User: The target is a rhodanese-like domain-containing protein from an unclassified Pseudomonas: MTALWSETALQLIDVRDGHDHLTLSLGGINIPWRELPQRLAETVAGVETVVYCKSGIRSLKALRAISTAVGERRCRSLTGGLDAYVAAGCQERLRRAEVGQ

The starting antibody Fv is: VH: QVQLQQSGPELEKPGASVKISCKASGYTFTSYYMNWVKQSHGKSLEWIGLIYPGDGYTSYNQKFRGKATLTVDKSSSTAYMDLLSLTSEDSAVYFCARSELSESPFAYWGSGTPVTVSS VL: DIELTQSPAIMSASPGEKVTMTCSASSSLLLIHWYQQKSGTSPKRWIYDDSKLASGVPGRFSGSGSGNSYSLTISSVEAEDDATYYCQQTDDSPRTFGSGTKVEIK

Predicted complex (target, then binder):
Amino acid sequence: MTALWSETALQLIDVRDGHDHLTLSLGGINIPWRELPQRLAETVAGVETVVYCKSGIRSLKALRAISTAVGERRCRSLTGGLDAYVAAGCQERLRRAEVGQ
Amino acid sequence: QVQLQQSGPELEKPGASVKISCKASGYTFTSYYMNWVKQSHGKSLEWIGLIYPGDGYTSYNQKFRGKATLTVDKSSSTAYMDLLSLTSEDSAVYFCARSELSESPFAYWGSGTPVTVSS
Amino acid sequence: DIELTQSPAIMSASPGEKVTMTCSASSSLLLIHWYQQKSGTSPKRWIYDDSKLASGVPGRFSGSGSGNSYSLTISSVEAEDDATYYCQQTDDSPRTFGSGTKVEIK
């Protein structure tokens, strides 16, 4: 929670399925967790990376499973995930896809 | 209270088509995925696919492409599955089931629709 | 497709016994889910996200495991536990279920 309202530069990666990102997200880029090792070039090196999912459980396990590929990058998992933001009422950080087009 | 009410049993001949309905109540229909699952007699469950009523997005198990088509009617909060070109292998109970995300477990299930395809 | 293999297919138990069933995955998973189905009824979400009990599920049920191997344990079975239990993965498309473990209470 604290990292997302910091003025420190961060990059967010949603590691959920692509369509789930469109239904409700915290923003950032969406890279499903199995693809992340091969798609690290899409991230900004030298910027702290926060990976997230719905509850934080998948993102934490995913980060541990790919730790060799991530190497010494500053990566961590968002504790409580998207659910924590919904529960806290942080609606200004939530994003939804437009319906219909 | 979330409820998923499915249409009743179907008895069909080989080569026919059937349309199964799943009427949702007790929640915002357009904000959750609707999954469809086949259960053959004495066999495990097979995921057919899902639809997101909010935008019509679908994802199918490739095994069922060309066999099943998923649609929704948002005005009646009803999801549909069409099964085409029925054979005896399509005889099963078909369930609708709601999930919060496409990667989420299925928290609510319909009562099931038996489909019997006679020889 | 990720295949889920459940073992045993059928087991018998007397009230009060501890039972454990397994679910093995053909690829490493992040999470496993479990459903209970009684004869003639719809499946019910039972254990999700490996170890979280769905609402109304008795505390005698537990889930454990990681990677390719997961277990559901009933610490002391009761007559109402007579059912078939299915594991499920939702990490990949298509979503897949195990073939089930039928628990028969004597």

Where do they meet?

Model: The site combines helix residues H19, D20, T23, W33, R34, I57, R58 and K61 with loop residues V15, R16, D17, K54 and S55. Target residues have no prefix; H: and L: mark the binder's heavy and light chains, each numbered sequentially. All structures and binding effects here are a model's predictions, not measurements.

User: I'm tempted to drop H:D55G + L:S28R + L:L31Y from the panel. Would that mean missing a better binder?

Model: No, drop it; predicted binding falls far below the start. Originally, H:D55 hydrogen-bonds to H19, the L:S28 backbone bonds to R34, and L:L31 rests against R58 and K61. The variant cannot be placed reliably, so no single replacement takes the blame.

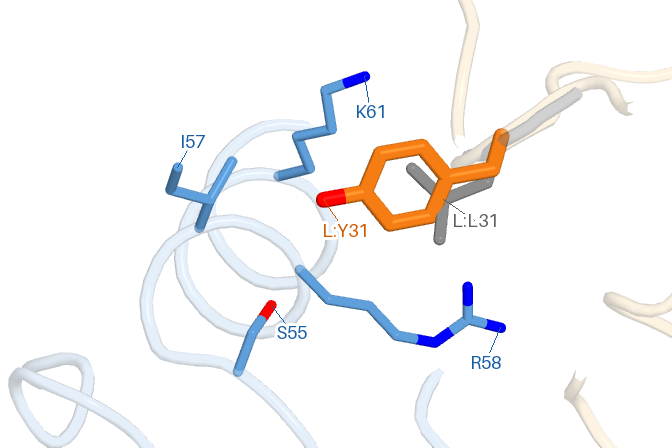
L:L31Y near I57, R58 and K61, with old side chains gray, new ones orange and target residues blue. The close-ups each come from a single predicted structure, whose polar contacts are dashed; the discussion ignores those that don't recur across predictions.

User: Is H:Y57T + H:S102K + L:L30S likely to be harmful to binding?

Model: Yes, likely very harmful. H:Y57 touches H19, H:S102 hydrogen-bonds to D17 and D20, and L:L30 lies against W33, R58, K61 and A62. Lysine might be too long for the serine's place, but no dependable pose emerges to check.

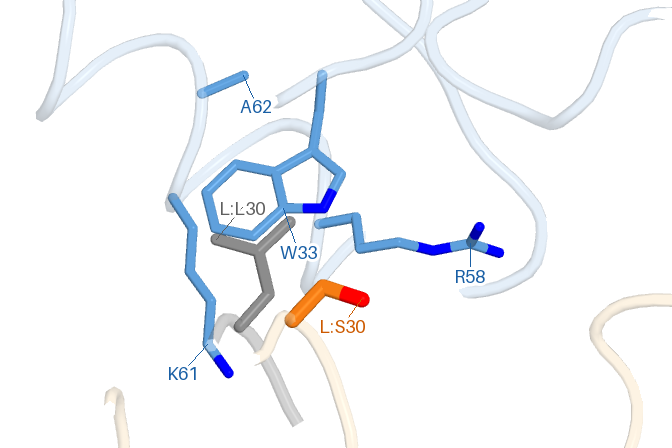
L:L30S beside W33, R58, K61 and A62.

User: Thinking about H:Y33N + H:E100L + H:E103L for the binder. Worth it?

Model: Probably not; binding is predicted to fall sharply. H:Y33 hydrogen-bonds to H19 and D20, while H:E100 and H:E103 form salt bridges with K54 and R58. Leucines cannot pair with those charges, a plausible cost, though the new arrangement is uncertain.

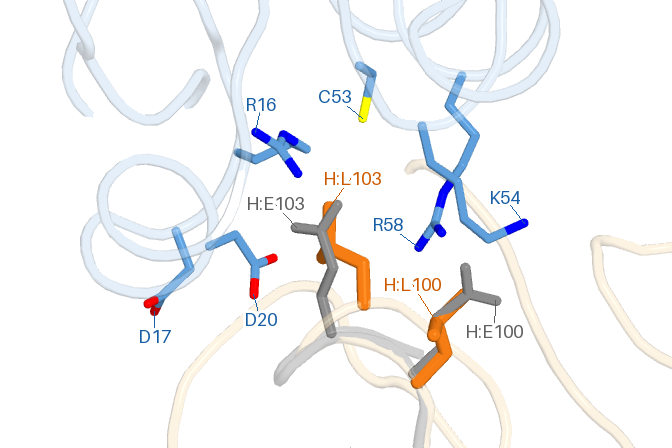
H:E100L and H:E103L among R16, D17, D20, K54 and R58.

User: Would skipping H:L101A mean missing a better binder?

Model: Yes, keep it; it is predicted to bind better and becomes the best design so far. In CDR-H3, leucine touches D20 and K54, alanine only K54. Neighbouring contacts shift both ways, but a large greasy group may simply suit these charged surroundings poorly.

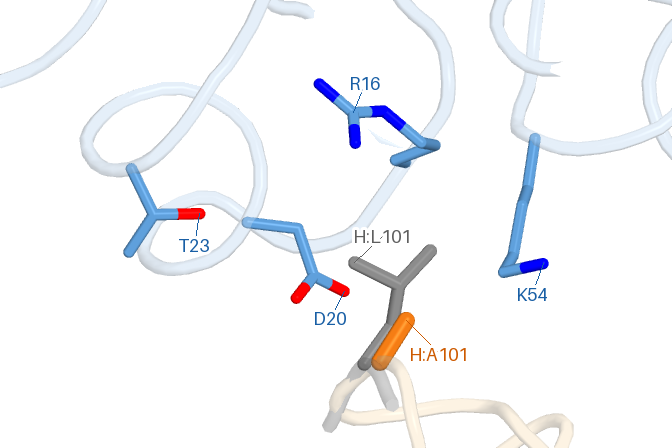
H:L101A near R16, D20 and K54.

User: Is adding H:A101E + H:S102T likely to hurt?

Model: No, likely beneficial, and both carry forward. H:E101 reaches R16 for a new salt bridge, despite lying near the like-charged D20. H:T102 keeps the backbone bond to D20, while its hydroxyl bonds to D20 instead of D17. Either replacement could supply the gain.

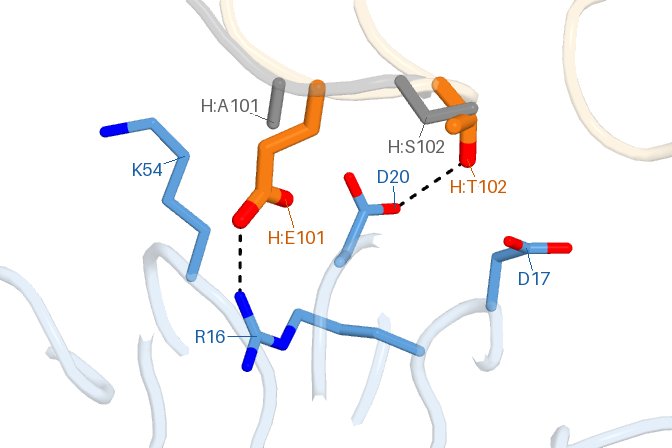
H:A101E and H:S102T with R16, D17, D20 and K54.

User: Is H:Y52F + L:D50N worth trying?

Model: Not for binding; little change is expected, so the best design so far stands. Phenylalanine touches H19 and T23 as tyrosine does, suggesting the hydroxyl is dispensable. L:N50 gives up the salt bridge to K61 at no evident net cost.

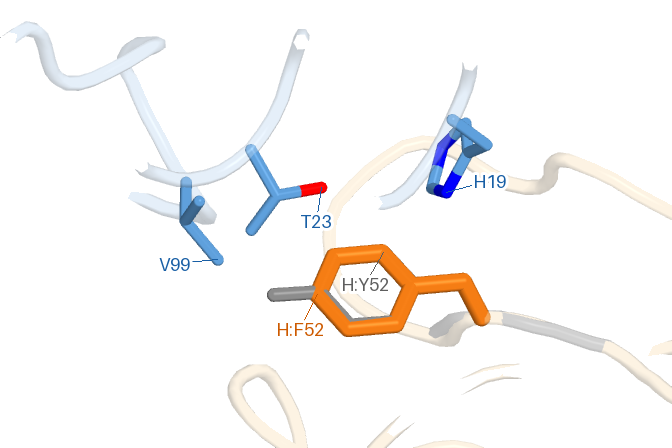
H:Y52F beside H19 and T23.

User: Would I miss a better binder by dropping H:D55N + H:Y57R?

Model: No, drop it; modelled binding declines. In CDR-H2, H:N55 loses the hydrogen bond to H19, and H:R57 lies against L22 instead of H19. H:Y52 also leaves H19. New backbone bonds nearby apparently fail to make up for disturbing this cluster.

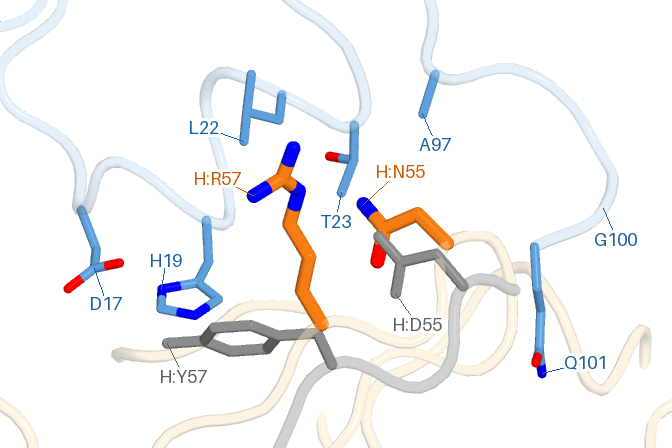
H:D55N and H:Y57R near H19, L22 and T23.

User: Is H:F106L + L:L30N + L:D91S likely to be harmful?

Model: No, likely beneficial; this becomes the best design so far. H:106 has no consistent target contact either way. L:N30 keeps W33, R58 and the backbone bond to K61, but no longer packs against K61 or A62. L:S91 surrenders a salt bridge to R58, while H:E101 gains one. This design alone cannot apportion the credit.

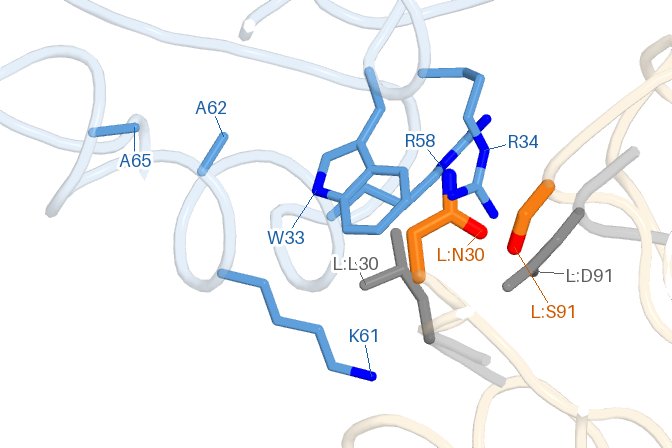
L:L30N and L:D91S near W33, R34, R58 and K61.

User: Thinking about H:E101P + L:D50S + L:D92G. Worth it?

Model: Probably not; a steep fall is predicted. These remove the acids facing R16 and R58, K61, and R34, respectively. Proline could also distort CDR-H3, but without a trustworthy pose both explanations are conjecture.

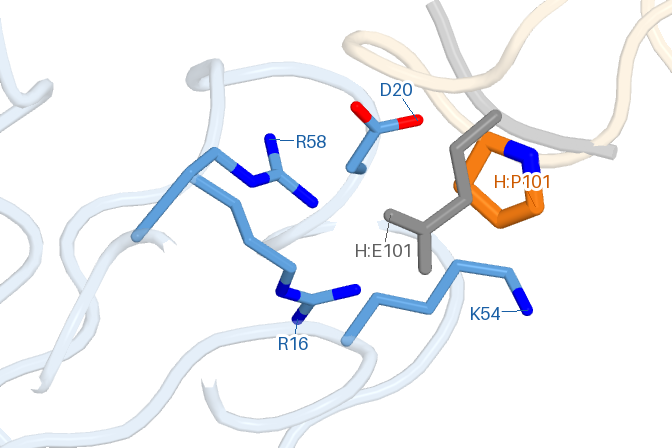
H:E101P, overlaid on the earlier design's pose, with R16, D20, K54 and R58.

User: I'm tempted to drop H:Y52A + H:E103K. Would I lose anything?

Model: No; predicted binding is far weaker. H:A52 only grazes H19, where the ring covers H19 and T23. H:K103 gains a salt bridge to D17 but loses the one to R58. The missing ring, the reversed charge or both may be responsible.

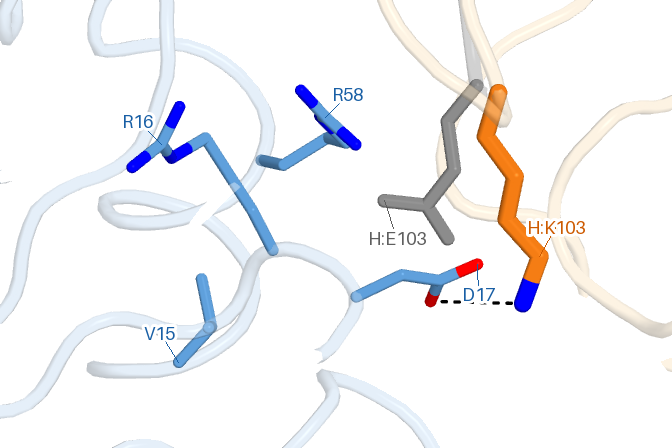
H:E103K among R16, D17 and R58.

User: Is L:D92Y likely to harm binding?

Model: Yes, likely harmful. The CDR-L3 aspartate touches R34; tyrosine touches W33 as well. However, H:E103 loses its packing against D17 and R58 while gaining a salt bridge to R34, and L:S28 loses its bond to R34. The ring may unsettle its neighbours while removing a useful negative charge.

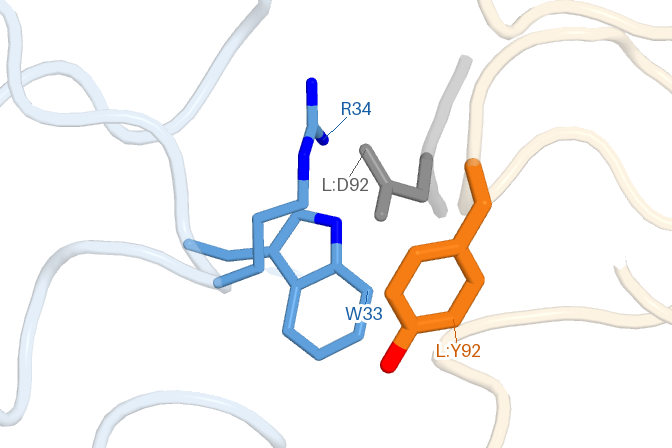
L:D92Y beside W33 and R34.

User: What about L:L31F? Worth it?

Model: Probably not; binding is predicted to fall. Both side chains rest on I57 and R58 from CDR-L1, so the larger ring finds no new partner. H:E103 shifts unfavorably relative to D17, but the contacts do not clearly explain the loss.

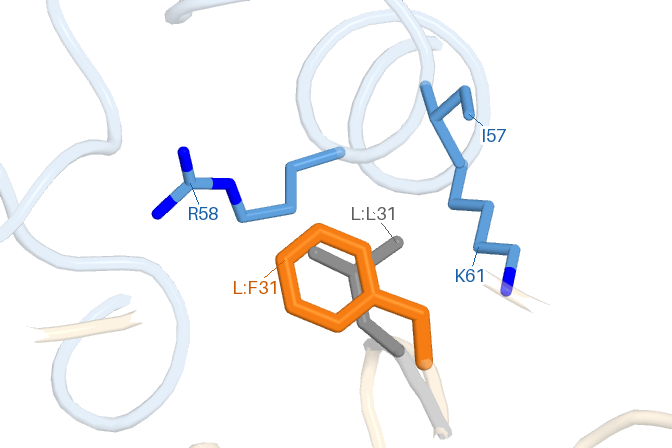
L:L31F with I57, R58 and K61.

User: Would leaving out L:S28A cost me a better binder?

Model: No, it is predicted to bind about the same, and serine stays. The backbone hydrogen bond to R34 disappears and alanine merely brushes W33, so that bond seems to contribute little.

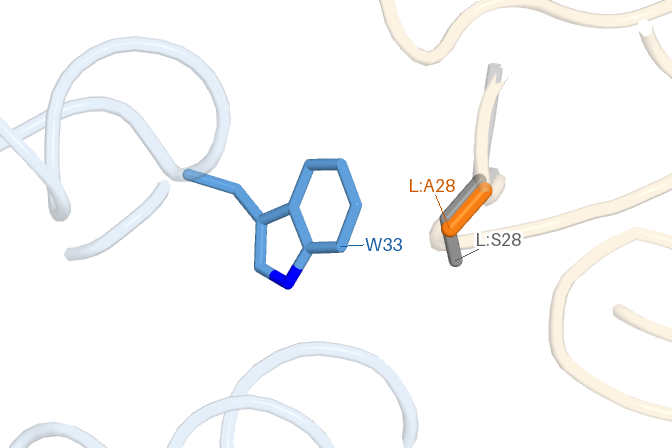
L:S28A near W33.

User: Is H:Y57R + L:L29V likely to be harmful?

Model: Yes, likely harmful. L:29 hardly reaches the target either way. H:R57 hydrogen-bonds to H19 and T23, but H:Y33, H:Y52 and H:D55 each lose an original contact with H19. Both designs containing H:Y57R disrupt this cluster, which casts suspicion on arginine, though it never appears alone.

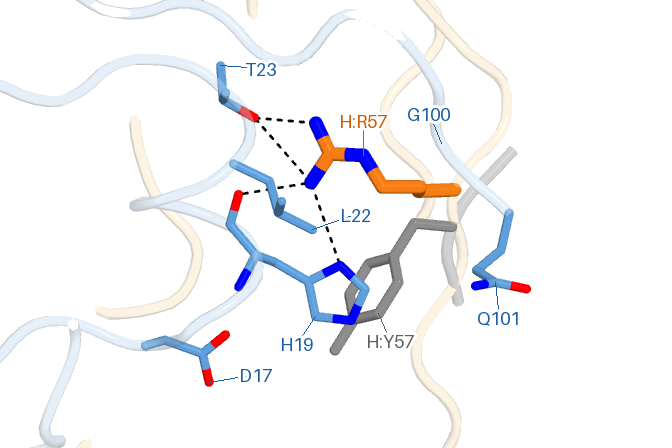
H:Y57R near H19, L22 and T23.

User: Thinking about H:Y33R. Worth it?

Model: Not for binding; no real change is expected, and tyrosine stays. In CDR-H1, tyrosine packs against H19 and hydrogen-bonds to H19 and D20. Arginine bonds to H19 and T23 and forms a salt bridge with D20, apparently an even trade.

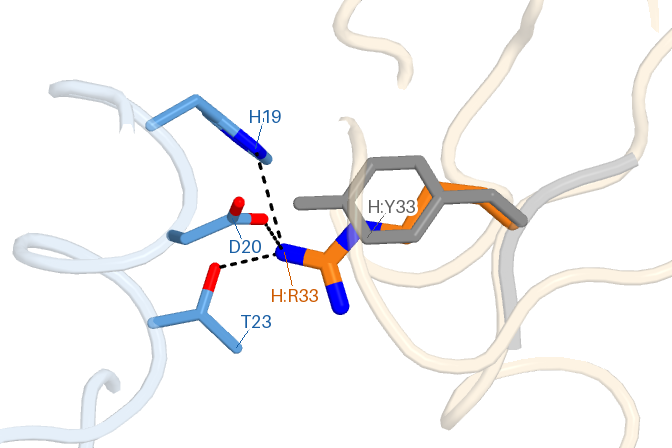
H:Y33R with H19, D20 and T23.

User: If I drop H:Y33H + H:T102W, do I miss a better binder?

Model: No, drop it; predicted binding declines. The shorter H:H33 scarcely reaches H19 and D20. H:W102 keeps the backbone bond to D20 but loses the hydrogen bonds threonine makes to both D17 and D20 in the best design so far. Either loss could matter.

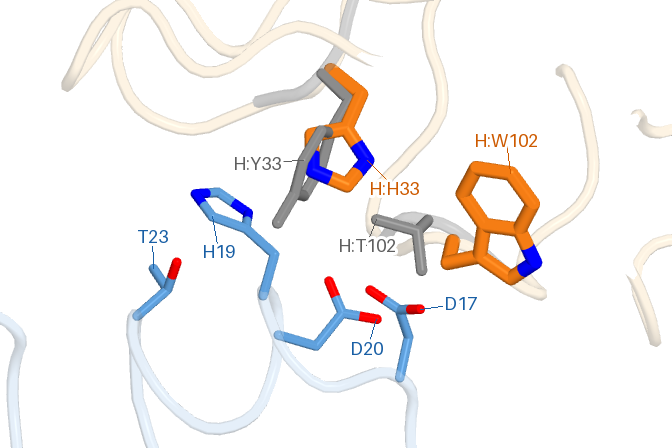
H:Y33H and H:T102W near D17, H19 and D20.

User: Is reverting with L:N30L likely to hurt?

Model: Yes, likely harmful. Leucine regains packing against K61 and A62, yet H:E103 loses packing against D17 and R58. This isolates a benefit of asparagine in this background, perhaps because a polar group better suits the neighbouring charges.

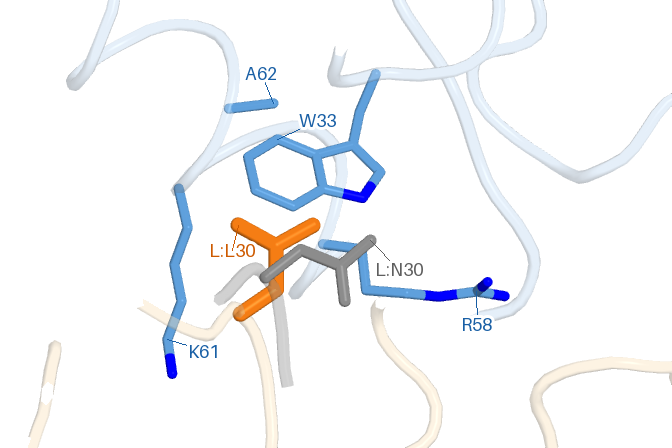
L:N30L among W33, R58, K61 and A62.

User: Which design comes out best overall?

Model: The one carrying H:L101E + H:S102T + H:F106L + L:L30N + L:D91S, predicted to bind far better than the start, with a confidently modelled interface: VH: QVQLQQSGPELEKPGASVKISCKASGYTFTSYYMNWVKQSHGKSLEWIGLIYPGDGYTSYNQKFRGKATLTVDKSSSTAYMDLLSLTSEDSAVYFCARSEETESPLAYWGSGTPVTVSS VL: DIELTQSPAIMSASPGEKVTMTCSASSSLNLIHWYQQKSGTSPKRWIYDDSKLASGVPGRFSGSGSGNSYSLTISSVEAEDDATYYCQQTSDSPRTFGSGTKVEIK

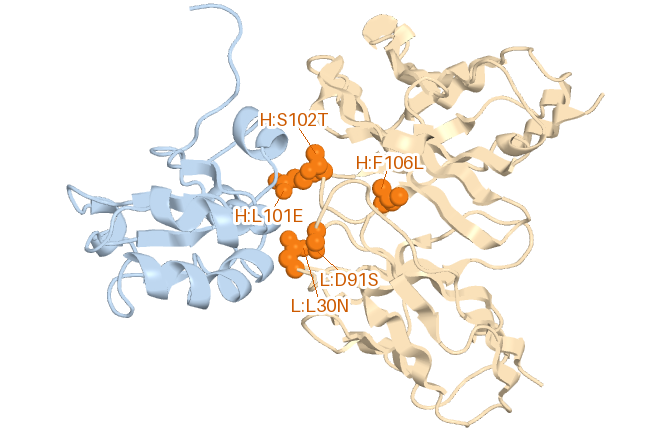
The final complex, target pale blue and binder pale orange, with side chains that differ from the start as orange spheres.

User: So what does this target want from a binder?

Model: The predictions favor a polar, acidic CDR-H3: glutamates at H:100, H:101 and H:103 facing K54, R16 and R58, with a small hydroxyl-bearing residue at H:102 for D17 and D20. Around H19, they favor rings at H:52 and H:57, aspartate at H:55, and a long hydrogen-bond donor, tyrosine or arginine, at H:33. Much of this rests on combined replacements.

Single replacements support asparagine over leucine at L:30, leucine over phenylalanine at L:31, and aspartate over tyrosine at L:92. L:28 tolerates alanine, and the L:D50 salt bridge looks optional. The predictions argue against stripping the CDR-H3 acids, disturbing the H19 cluster, or adding hydrophobic bulk just to touch more of the target.